# Mutating a nanobody against a DUF2383 domain-containing protein

The target is a DUF2383 domain-containing protein from Gammaproteobacteria.

Target sequence: MGILRSAQQVALQELHQLAQESVDHYRDSAEFVDDSTAAQLFKRIADQRASLVANVAQAIRETGDLPAAPDADRETGEQLLHRLHAWFTADQTQDVLQQRLQAEEDLATALAENASDASDPAFQALHDQFATQISGTVQTLKQAIKS

Starting nanobody, numbered sequentially along the chain: QVQLVESGGGLVQPGGSLRLSCAASGFSISSSGRVATGWFRQAPGQGLEAVAAIYGSGGITYYADSVKGRFTISRDNSKNTLYLQMNSLRAEDTAVYYCAALITDRSSGGDPEDYWGQGTLVTVSS

Here is the predicted structure of the unmutated complex.
């Protein structure tokens, strides 16, 4: 199997990577915070984004390519986080919310830069779905920070 | 073999800035869920104080209240190096600063192990 990708395949893989990294970051954030409300919010966002990842992965397979595999090391954070929280004051919830808001805004910028290279209608539909999710997530995070 | 090597310490006036570096080897500084890295400090005659840490693939950061807004922890994954940018330095920031890592190895049953650098001295004085 060759690894030479078409422009469509490259664009889809880049979209997939952005979406998957976002899922991983929200899942890490959900594990990290002690506040159960914030943790559940991050988990819901991660789950919403994971549905998009699945849609992009399916589009990748339809081109005859394979989507990237998940990071196998992700699931081992609980004991490490317990040790880490013992080093510091545990309540960093507002800081993590602010970090996620900034990251979501940065993701919006990265995604907008990808739009200038897209010409494929299937890619554009997924790109638009991602942009809509990001916009909604920004508003949700701003609401969480104010409360 | 896990190694952490600090650099960048020195003498600086109050209000000044320094950047500490910690070159890591023997593990990936950015491993999601398996690695946390950070900085600790020990002032003369005092106990060890956690200063800042970074965790996860997205780089979630932790700071002691005493340094929030003044210090920034970061990492460069391509150089496997951890940084601490220290701004608006005060006399009470004078300490030996240690780079540290918590690393979970699957062969250790999931129990994280501590690794420490040798330390780098930061002196904040007029």
């Amino acid at each position: 199997m060759g690894i030479l990708r078409s422009a469509q395949q490259v664009a889809l893989q880049e979209l997939h990577q952005l979406a998957q990294e976002s899922v991983d970051h929200y899942r890490d954030s959900a594990e990290f915070v002690d506040d159960s409300t914030a943790a559940q919010l991050f988990k819901r966002i991660a789950d919403q984004r994971a549905s998009l990842v699945a849609n992009v992965a399916q589009a990748i397979r339809e081109t005859g390519d394979l989507p990237a595999a998940p990071d196998a090391d992700r699931e081992t954070g609980e004991q490490l986080l317990h040790r880490l929280h013992a080093w510091f004051t545990a309540d960093q919830t507002q800081d993590v919310l602010q970090q996620r808001l900034q990251a979501e805004e940065d993701l919006a910028t990265a995604l907008a830069e990808n739009a200038s290279d897209a010409s494929d209608p299937a890619f554009q539909a997924l790109h638009d779905q991602f942009a809509t999710q990001i916009s909604g997530t920004v508003q949700t995070l701003k609401q969480a920070i104010k409360s | 073999q896990v190694q952490l090597v600090e650099s960048g310490g020195g003498l600086v006036q109050p209000g000044g800035s320094l950047r500490l570096s910690c070159a890591a080897s023997g593990f990936s500084i950015s491993s999601s869920g398996r690695v946390a890295t950070g900085w600790f400090r020990q002032a003369p005659g005092q106990g060890l104080e956690a200063v800042a840490a970074i965790y996860g693939s997205g780089g979630i950061t932790y700071y002691a209240d005493s340094v929030k807004g003044r210090f920034t922890i970061s990492r460069d994954n391509s150089k496997n190096t951890l940084y601490l940018q220290m701004n608006s330095l005060r006399a009470e920031d004078t300490a030996v600063y240690y780079c540290a890592a918590l690393i979970t190895d699957r062969s250790s049953g999931g129990d994280p192990e501590d690794y420490w650098g040798q330390g780098t001295l930061v002196t904040v004085s007029s």

All structures and binding outcomes here are computed predictions, with nothing measured at the bench.

## Trial 1: Ser32Gly + Asp111Asn + Pro112Leu

In the binder's CDR3, Asp111 makes a backbone hydrogen bond to target Gln79, and Pro112 lies against target Gln79, Leu80 and Arg83. CDR1's Ser32 only grazes the target. Adding these mutations should leave predicted binding about the same. Leu112 keeps the packing but loses proline's backbone bond to target Arg83, while Gly32 and Asn111 make no lasting contact. The starting design remains the parent sequence.

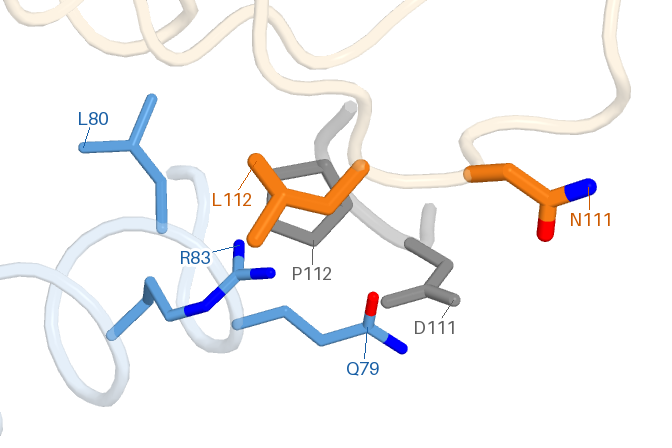
Pro112Leu and Asp111Asn, old side chains gray and new orange, beside target Gln79, Leu80 and Arg83 in blue. These views use one predicted model apiece and draw its polar contacts as dashes; some don't hold up in repeat predictions, and the text doesn't count them.

## Trial 2: Ala36Trp + Asp111His

CDR1's Ala36 touches target Leu80 and Leu84, and Asp111 bonds to target Gln79. The pair hardly moves predicted binding. Trp36 reaches target Leu84 and Phe88, but His111 only brushes target Gln79, and binder Arg34 loses its salt bridge to target Asp73. Gains and losses may cancel.

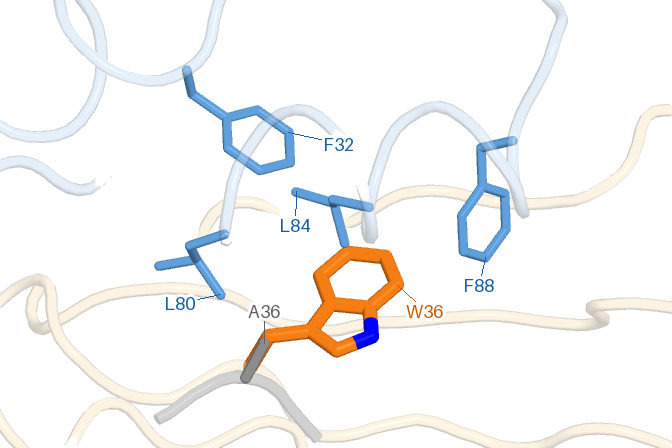
Ala36Trp among target Phe32, Leu80, Leu84 and Phe88.

## Trial 3: Ala36Trp + Ala53His + Pro112Phe

Ala36 and Pro112 both touch target Leu80, while CDR2's Ala53 meets target Phe88. The likely effect of enlarging all three is weaker predicted binding. The nanobody cannot be placed reliably, so crowding is only a guess.

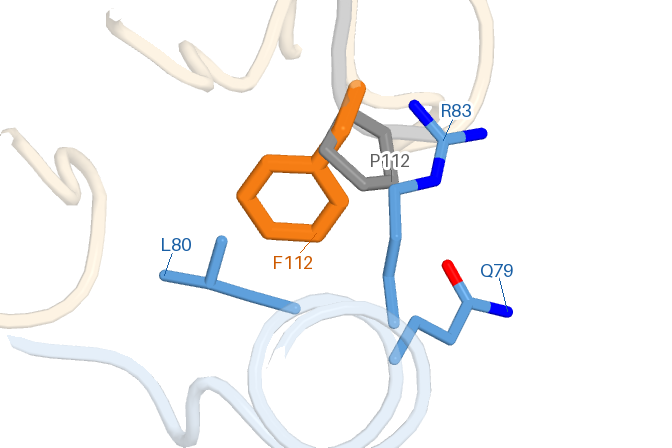
Pro112Phe with target Gln79, Leu80 and Arg83.

## Trial 4: Gly33Asn + Tyr62Leu + Pro112Leu + Glu113Phe

CDR2's Tyr62 sits among target Phe32, Leu84, Phe88 and Gln92 and hydrogen-bonds to target His85. Gly33 skims the surface, Pro112 rests around target Leu80, and Glu113 has no stable partner.

Introduced together, these mutations are a large improvement for predicted binding and give the new parent sequence. Asn33 bonds to the backbone of target Arg74 and touches target Thr76. Both leucines keep most or all of the earlier packing, and Phe113 stays free. Leucine may suit the greasy patch facing position 62 better, though this trial cannot apportion credit.

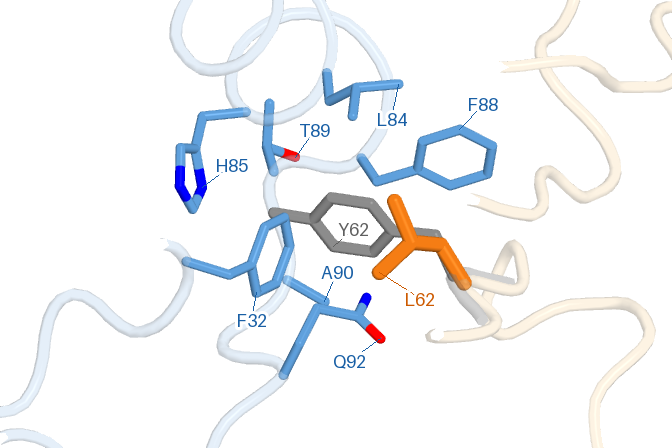
Tyr62Leu amid target Phe32, Leu84, His85, Phe88 and Gln92.

## Trial 5: Ala53Asp + Thr61Asn + Gly110Thr + Leu112His

Ala53 and Leu112 provide nonpolar packing, while Thr61 and Gly110 hydrogen-bond to target Gln99 and Gln79, respectively. This set is predicted to underperform the parent sequence. Asp53 puts a charge against target Phe88, His112 holds only target Arg83, and Asn61 and Thr110 each give up a hydrogen bond. Any of these could contribute.

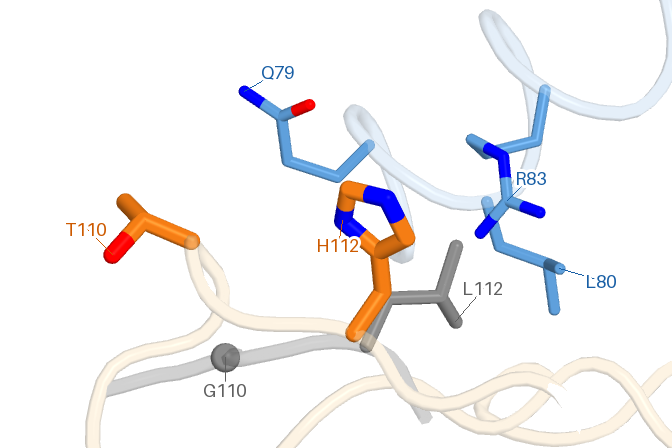
Leu112His and Gly110Thr near target Gln79, Leu80 and Arg83.

## Trial 6: Gly58Ser + Leu102Asp

Gly58's backbone bonds to target His25, and CDR3's Leu102 nestles against target Leu80, Arg83 and Trp87. Should the binder carry both mutations, its affinity is expected to fall. Ser58 bonds to target Asp28, and Asp102 pairs with target Arg83 but leaves target Trp87. The polar gains probably fail to repay the lost hydrophobic contact.

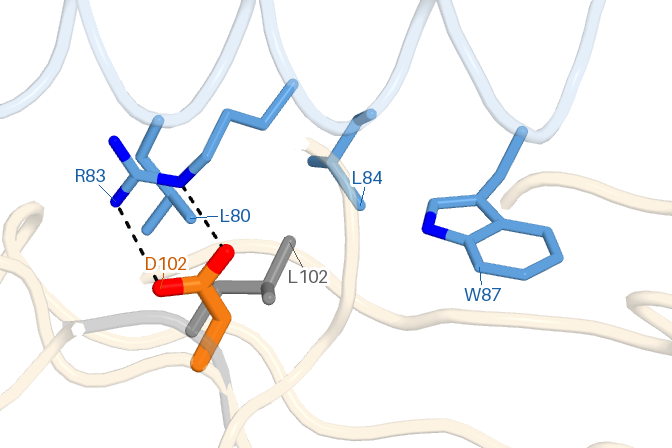
Leu102Asp with target Leu80, Arg83, Leu84 and Trp87.

## Trial 7: Tyr55Val + Ser57Met

In CDR2, Tyr55 covers target Leu80, Leu81 and Leu84, and Ser57 hydrogen-bonds to target Arg74. Adding this pair should make modelled binding weaker. Val55 reaches only target Leu84, and Met57 just brushes target His25. Valine may be too short, and methionine cannot replace the hydroxyl.

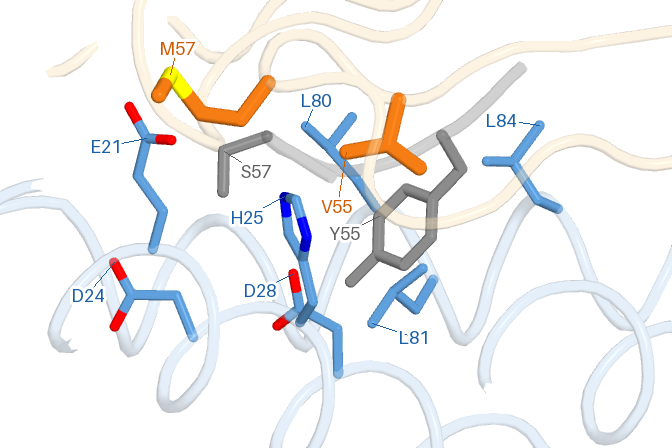
Tyr55Val and Ser57Met near target His25, Asp28, Leu80, Leu81 and Leu84.

## Trial 8: Tyr55Leu + Ile60Leu + Asp114Glu

Tyr55 covers those same target leucines, Ile60 touches target Asp28 and Phe32, and Asp114 forms a salt bridge with target Arg83. The combination improves predicted binding and is carried forward. Leu55 meets target Asp28 and Leu81, Leu60 spans target Phe32 and Val96, and Glu114 keeps the bridge. Gly59's backbone also finds target Arg100. CDR2 may be better seated, although the bonds to target Arg74 disappear.

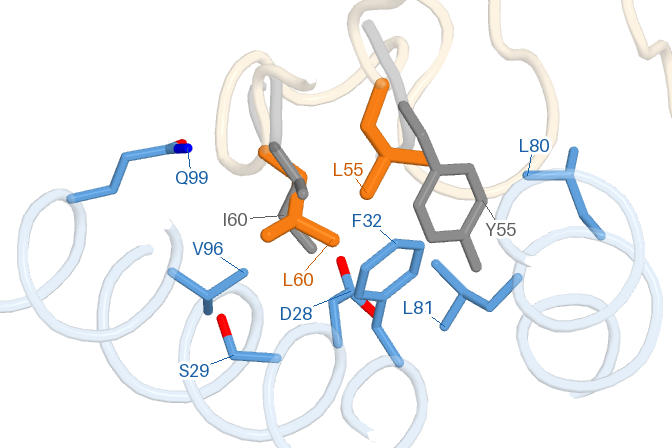
Ile60Leu and Tyr55Leu with target Asp28, Phe32, Leu81 and Val96.

## Trial 9: Thr104Ile

CDR3's Thr104 rests on target Thr76. The likely effect of isoleucine is that computed binding gets neither stronger nor weaker. Ile104 additionally reaches target Leu80, apparently too small a gain to matter, and the parent sequence stands.

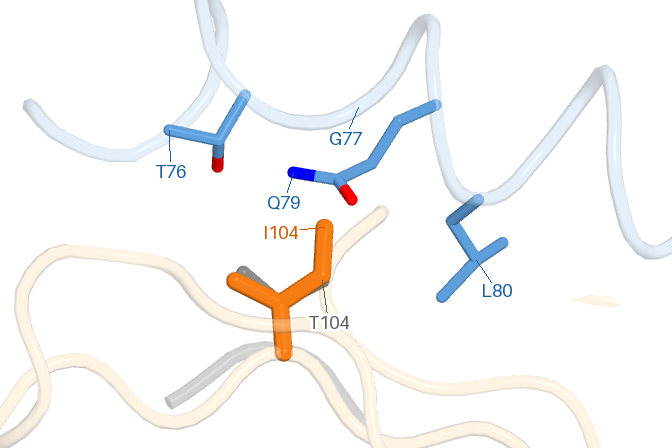
Thr104Ile beside target Thr76, Gly77, Gln79 and Leu80.

## Trial 10: Leu102Gly + Leu112Ile

Both leucines contact target Leu80 and Arg83, and Leu102 extends to target Leu84 and Trp87. Introduced into this binder, the pair is a setback for predicted binding. Gly102 holds nothing, and Glu114's salt bridge breaks. Ile112 and Phe113 now reach target Leu84, but presumably cannot make up for the missing side chain.

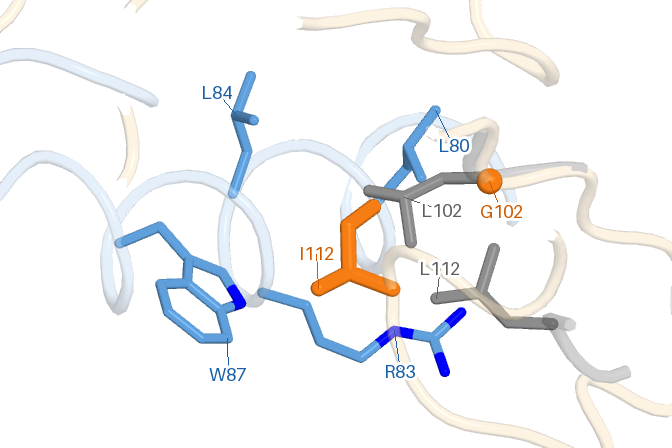
Leu112Ile and Leu102Gly with target Leu80, Arg83, Leu84 and Trp87, the old binder overlaid on the new pose.

## Trial 11: Ser57Glu + Gly59Ser

Ser57 now only skims target His25 and Asp28, while Gly59's backbone bonds to target Arg100. This variant is predicted to roughly match the parent sequence and is not kept. Glu57 finds no partner, while Ser59 retains the backbone bond and adds a hydrogen bond to target Asp28. Glutamate's charge near that aspartate might offset the gain.

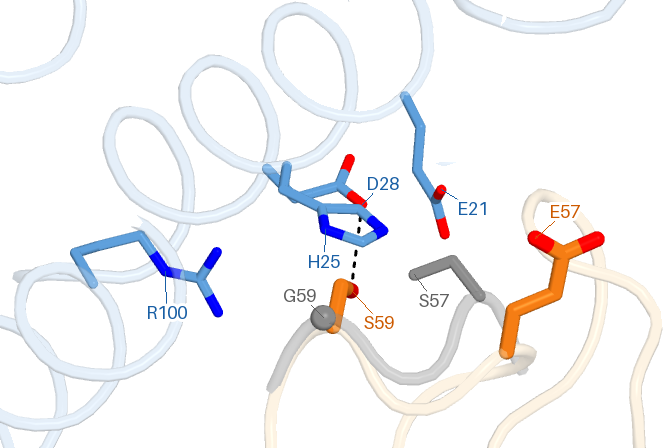
Gly59Ser and Ser57Glu near target Glu21, His25, Asp28 and Arg100.

## Trial 12: Leu102Asp

Leu102 lies among target Leu80, Arg83, Leu84 and Trp87. Should the binder carry aspartate here, its affinity is expected to fall sharply. Asp102 again forms a salt bridge with target Arg83, but loses target Leu84 and Trp87. With no accompanying mutation, this suggests that hydrophobic bulk matters much more here than charge pairing.

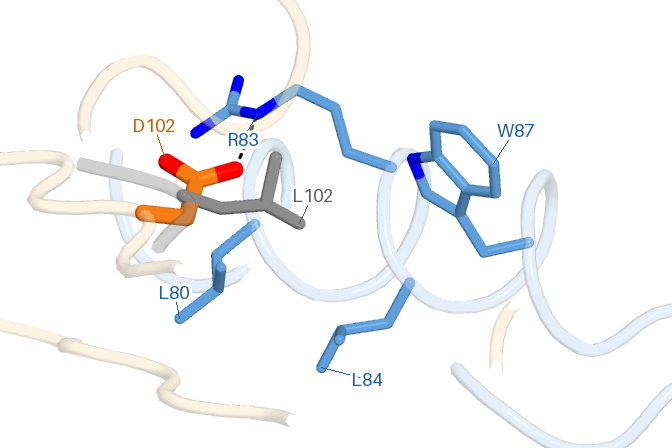
Leu102Asp among target Leu80, Arg83, Leu84 and Trp87.

## Trial 13: Ser32Gly + Leu60Ser + Leu112Ile

Ser32 grazes target Asp71, Leu60 spans target Phe32 and Val96, and Leu112 touches target Leu80 and Arg83. Adding these mutations should make predicted binding much weaker. No trustworthy complex emerges. I suspect the loss of Leu60's nonpolar side chain, but that change is not isolated.

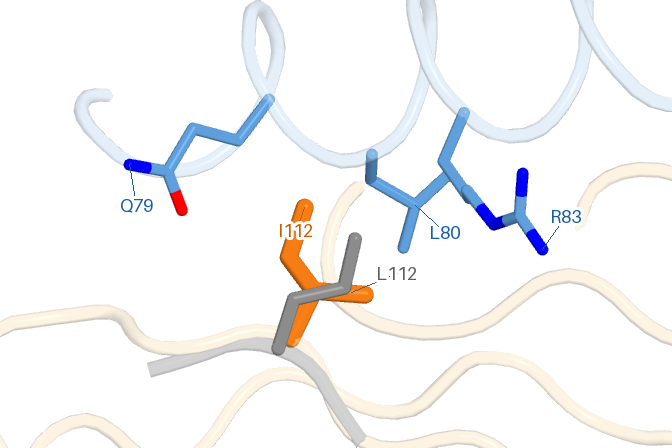
Leu112Ile, superposed on the parent's pose, with target Gln79, Leu80 and Arg83.

## Trial 14: Ser57Asn + Thr104Ile

Ser57 sits loosely by target His25 and Asp28, and Thr104 touches target Thr76. The pair improves modelled binding and joins the parent sequence. Asn57 hydrogen-bonds to target Asp28 and, through its backbone, target His25. Ile104 covers target Thr76, Gly77 and Leu80. Since Thr104Ile alone is neutral, asparagine seems to make the difference, by itself or together with isoleucine.

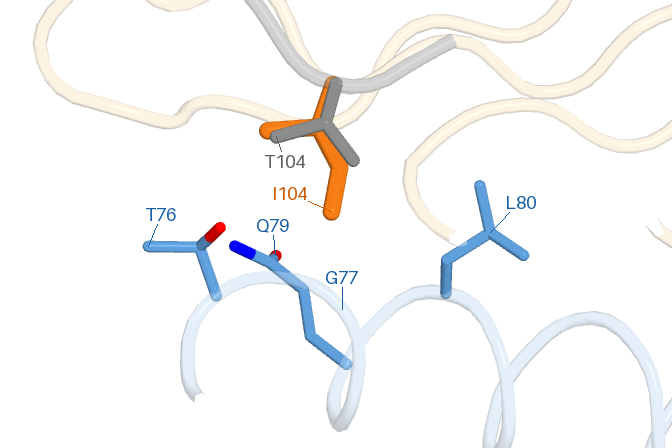
Thr104Ile alongside target Thr76, Gly77, Gln79 and Leu80.

## Trial 15: Ser31Gly

CDR1's Ser31 has no persistent target contact. The likely effect of glycine is stronger predicted binding, so the mutation is kept. Gly31 makes no contact either, but binder Asn33 and Arg34 gain hydrogen bonds to the backbones of target Arg74 and Asp73, respectively. Glycine's flexibility may let the loop settle closer.

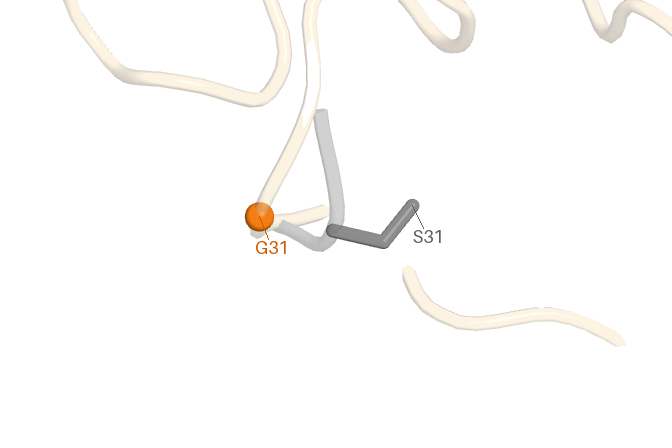
Ser31Gly, with no target residue near enough to draw.

## Trial 16: Gly59Asp + Leu60Tyr + Leu62Asp

Gly59 bonds to target Arg100, while Leu60 and Leu62 share target Phe32, with Leu62 also touching target Leu84, Phe88 and Gln92. Introduced together, these mutations are a severe setback for predicted binding. The placement is too uncertain to read contacts from, though a carboxylate facing that hydrophobic patch is plausibly costly.

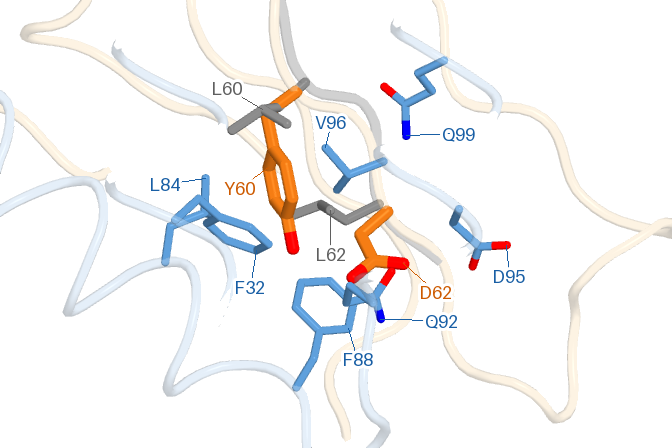
Leu60Tyr and Leu62Asp, superposed on the parent's pose, near target Phe32, Leu84, Phe88 and Val96.

## Trial 17: Leu62Tyr

Leu62 fits among target Phe32, Leu84, Phe88 and Gln92. Restoring tyrosine is predicted to underperform the parent sequence by a wide margin. Tyr62 bonds to the backbone of target Ala90 but loses target Leu84, and binder Tyr63 loses its backbone bond to target Gln92. The smaller leucine probably fits better, which supports a role for it in trial 4.

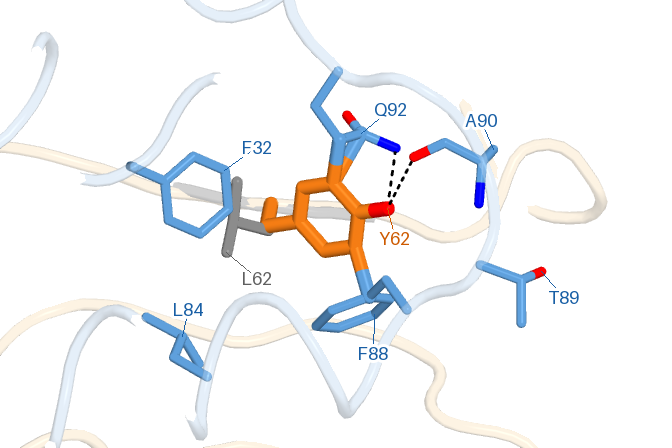
Leu62Tyr with target Phe32, Leu84, Phe88, Ala90 and Gln92.

## Trial 18: Ala53Tyr + Gly59Tyr + Leu112Thr

Ala53 touches target Trp87 and Phe88, Gly59 bonds to target Arg100, and Leu112 covers target Gln79, Leu80 and Arg83. Should the binder carry this set, its affinity is expected to drop steeply. Both tyrosines add contacts, but Thr112 scarcely reaches the surface, and Asn33 lets go of target Asp28 and Arg74. The added bulk may displace CDR1 while threonine loosens CDR3.

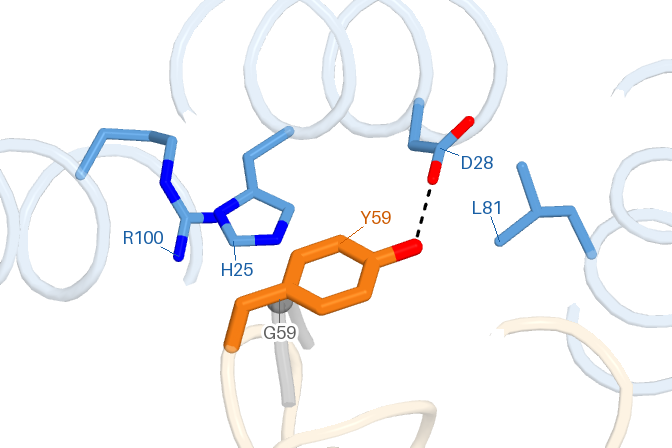
Gly59Tyr beside target His25, Asp28, Leu81 and Arg100.

## The final design and what this target wants

The best design comes from trial 15 and carries Ser31Gly + Gly33Asn + Tyr55Leu + Ser57Asn + Ile60Leu + Tyr62Leu + Thr104Ile + Pro112Leu + Glu113Phe + Asp114Glu. It is predicted to bind far better than the start, with a confidently modelled interface.

Final sequence: QVQLVESGGGLVQPGGSLRLSCAASGFSISGSNRVATGWFRQAPGQGLEAVAAILGNGGLTLYADSVKGRFTISRDNSKNTLYLQMNSLRAEDTAVYYCAALIIDRSSGGDLFEYWGQGTLVTVSS

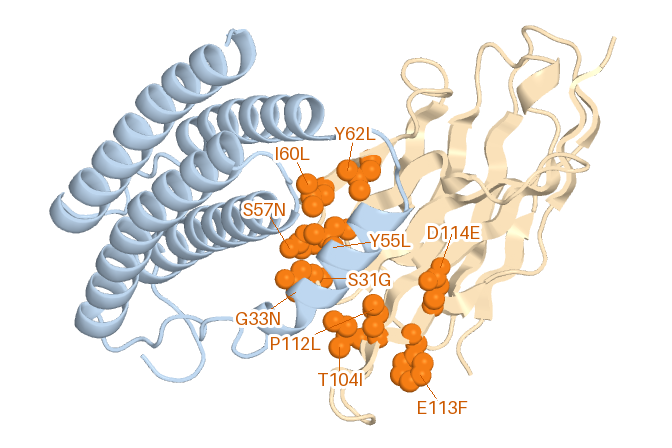
The final complex, target pale blue and binder pale orange, with side chains that differ from the start as orange spheres.

The predictions favor aliphatic side chains against the target's hydrophobic helical surface of Phe32, Leu80, Leu81, Leu84, Trp87, Phe88 and Val96. The clearest evidence is for binder Leu62 and Leu102, each tested by a single mutation. Binder Leu55, Leu60, Ile104 and Leu112 extend that packing, though their support comes from combinations.

Around this core they favor polar partners: Asn33 and Asn57 for target Asp28, Glu114 for target Arg83, and the retained Arg34, Arg106 and Lys68 for target Asp71, Asp73 and Asp95. Glycine at binder position 31 helps without making contact.

They disfavor aspartate at binder position 102 and tyrosine at 62. Combinations that enlarge Ala53, remove Leu102's side chain, or put polar residues at 60 or 112 also fare poorly. A new salt bridge or hydrogen bond does not appear to repay lost hydrophobic packing on this target.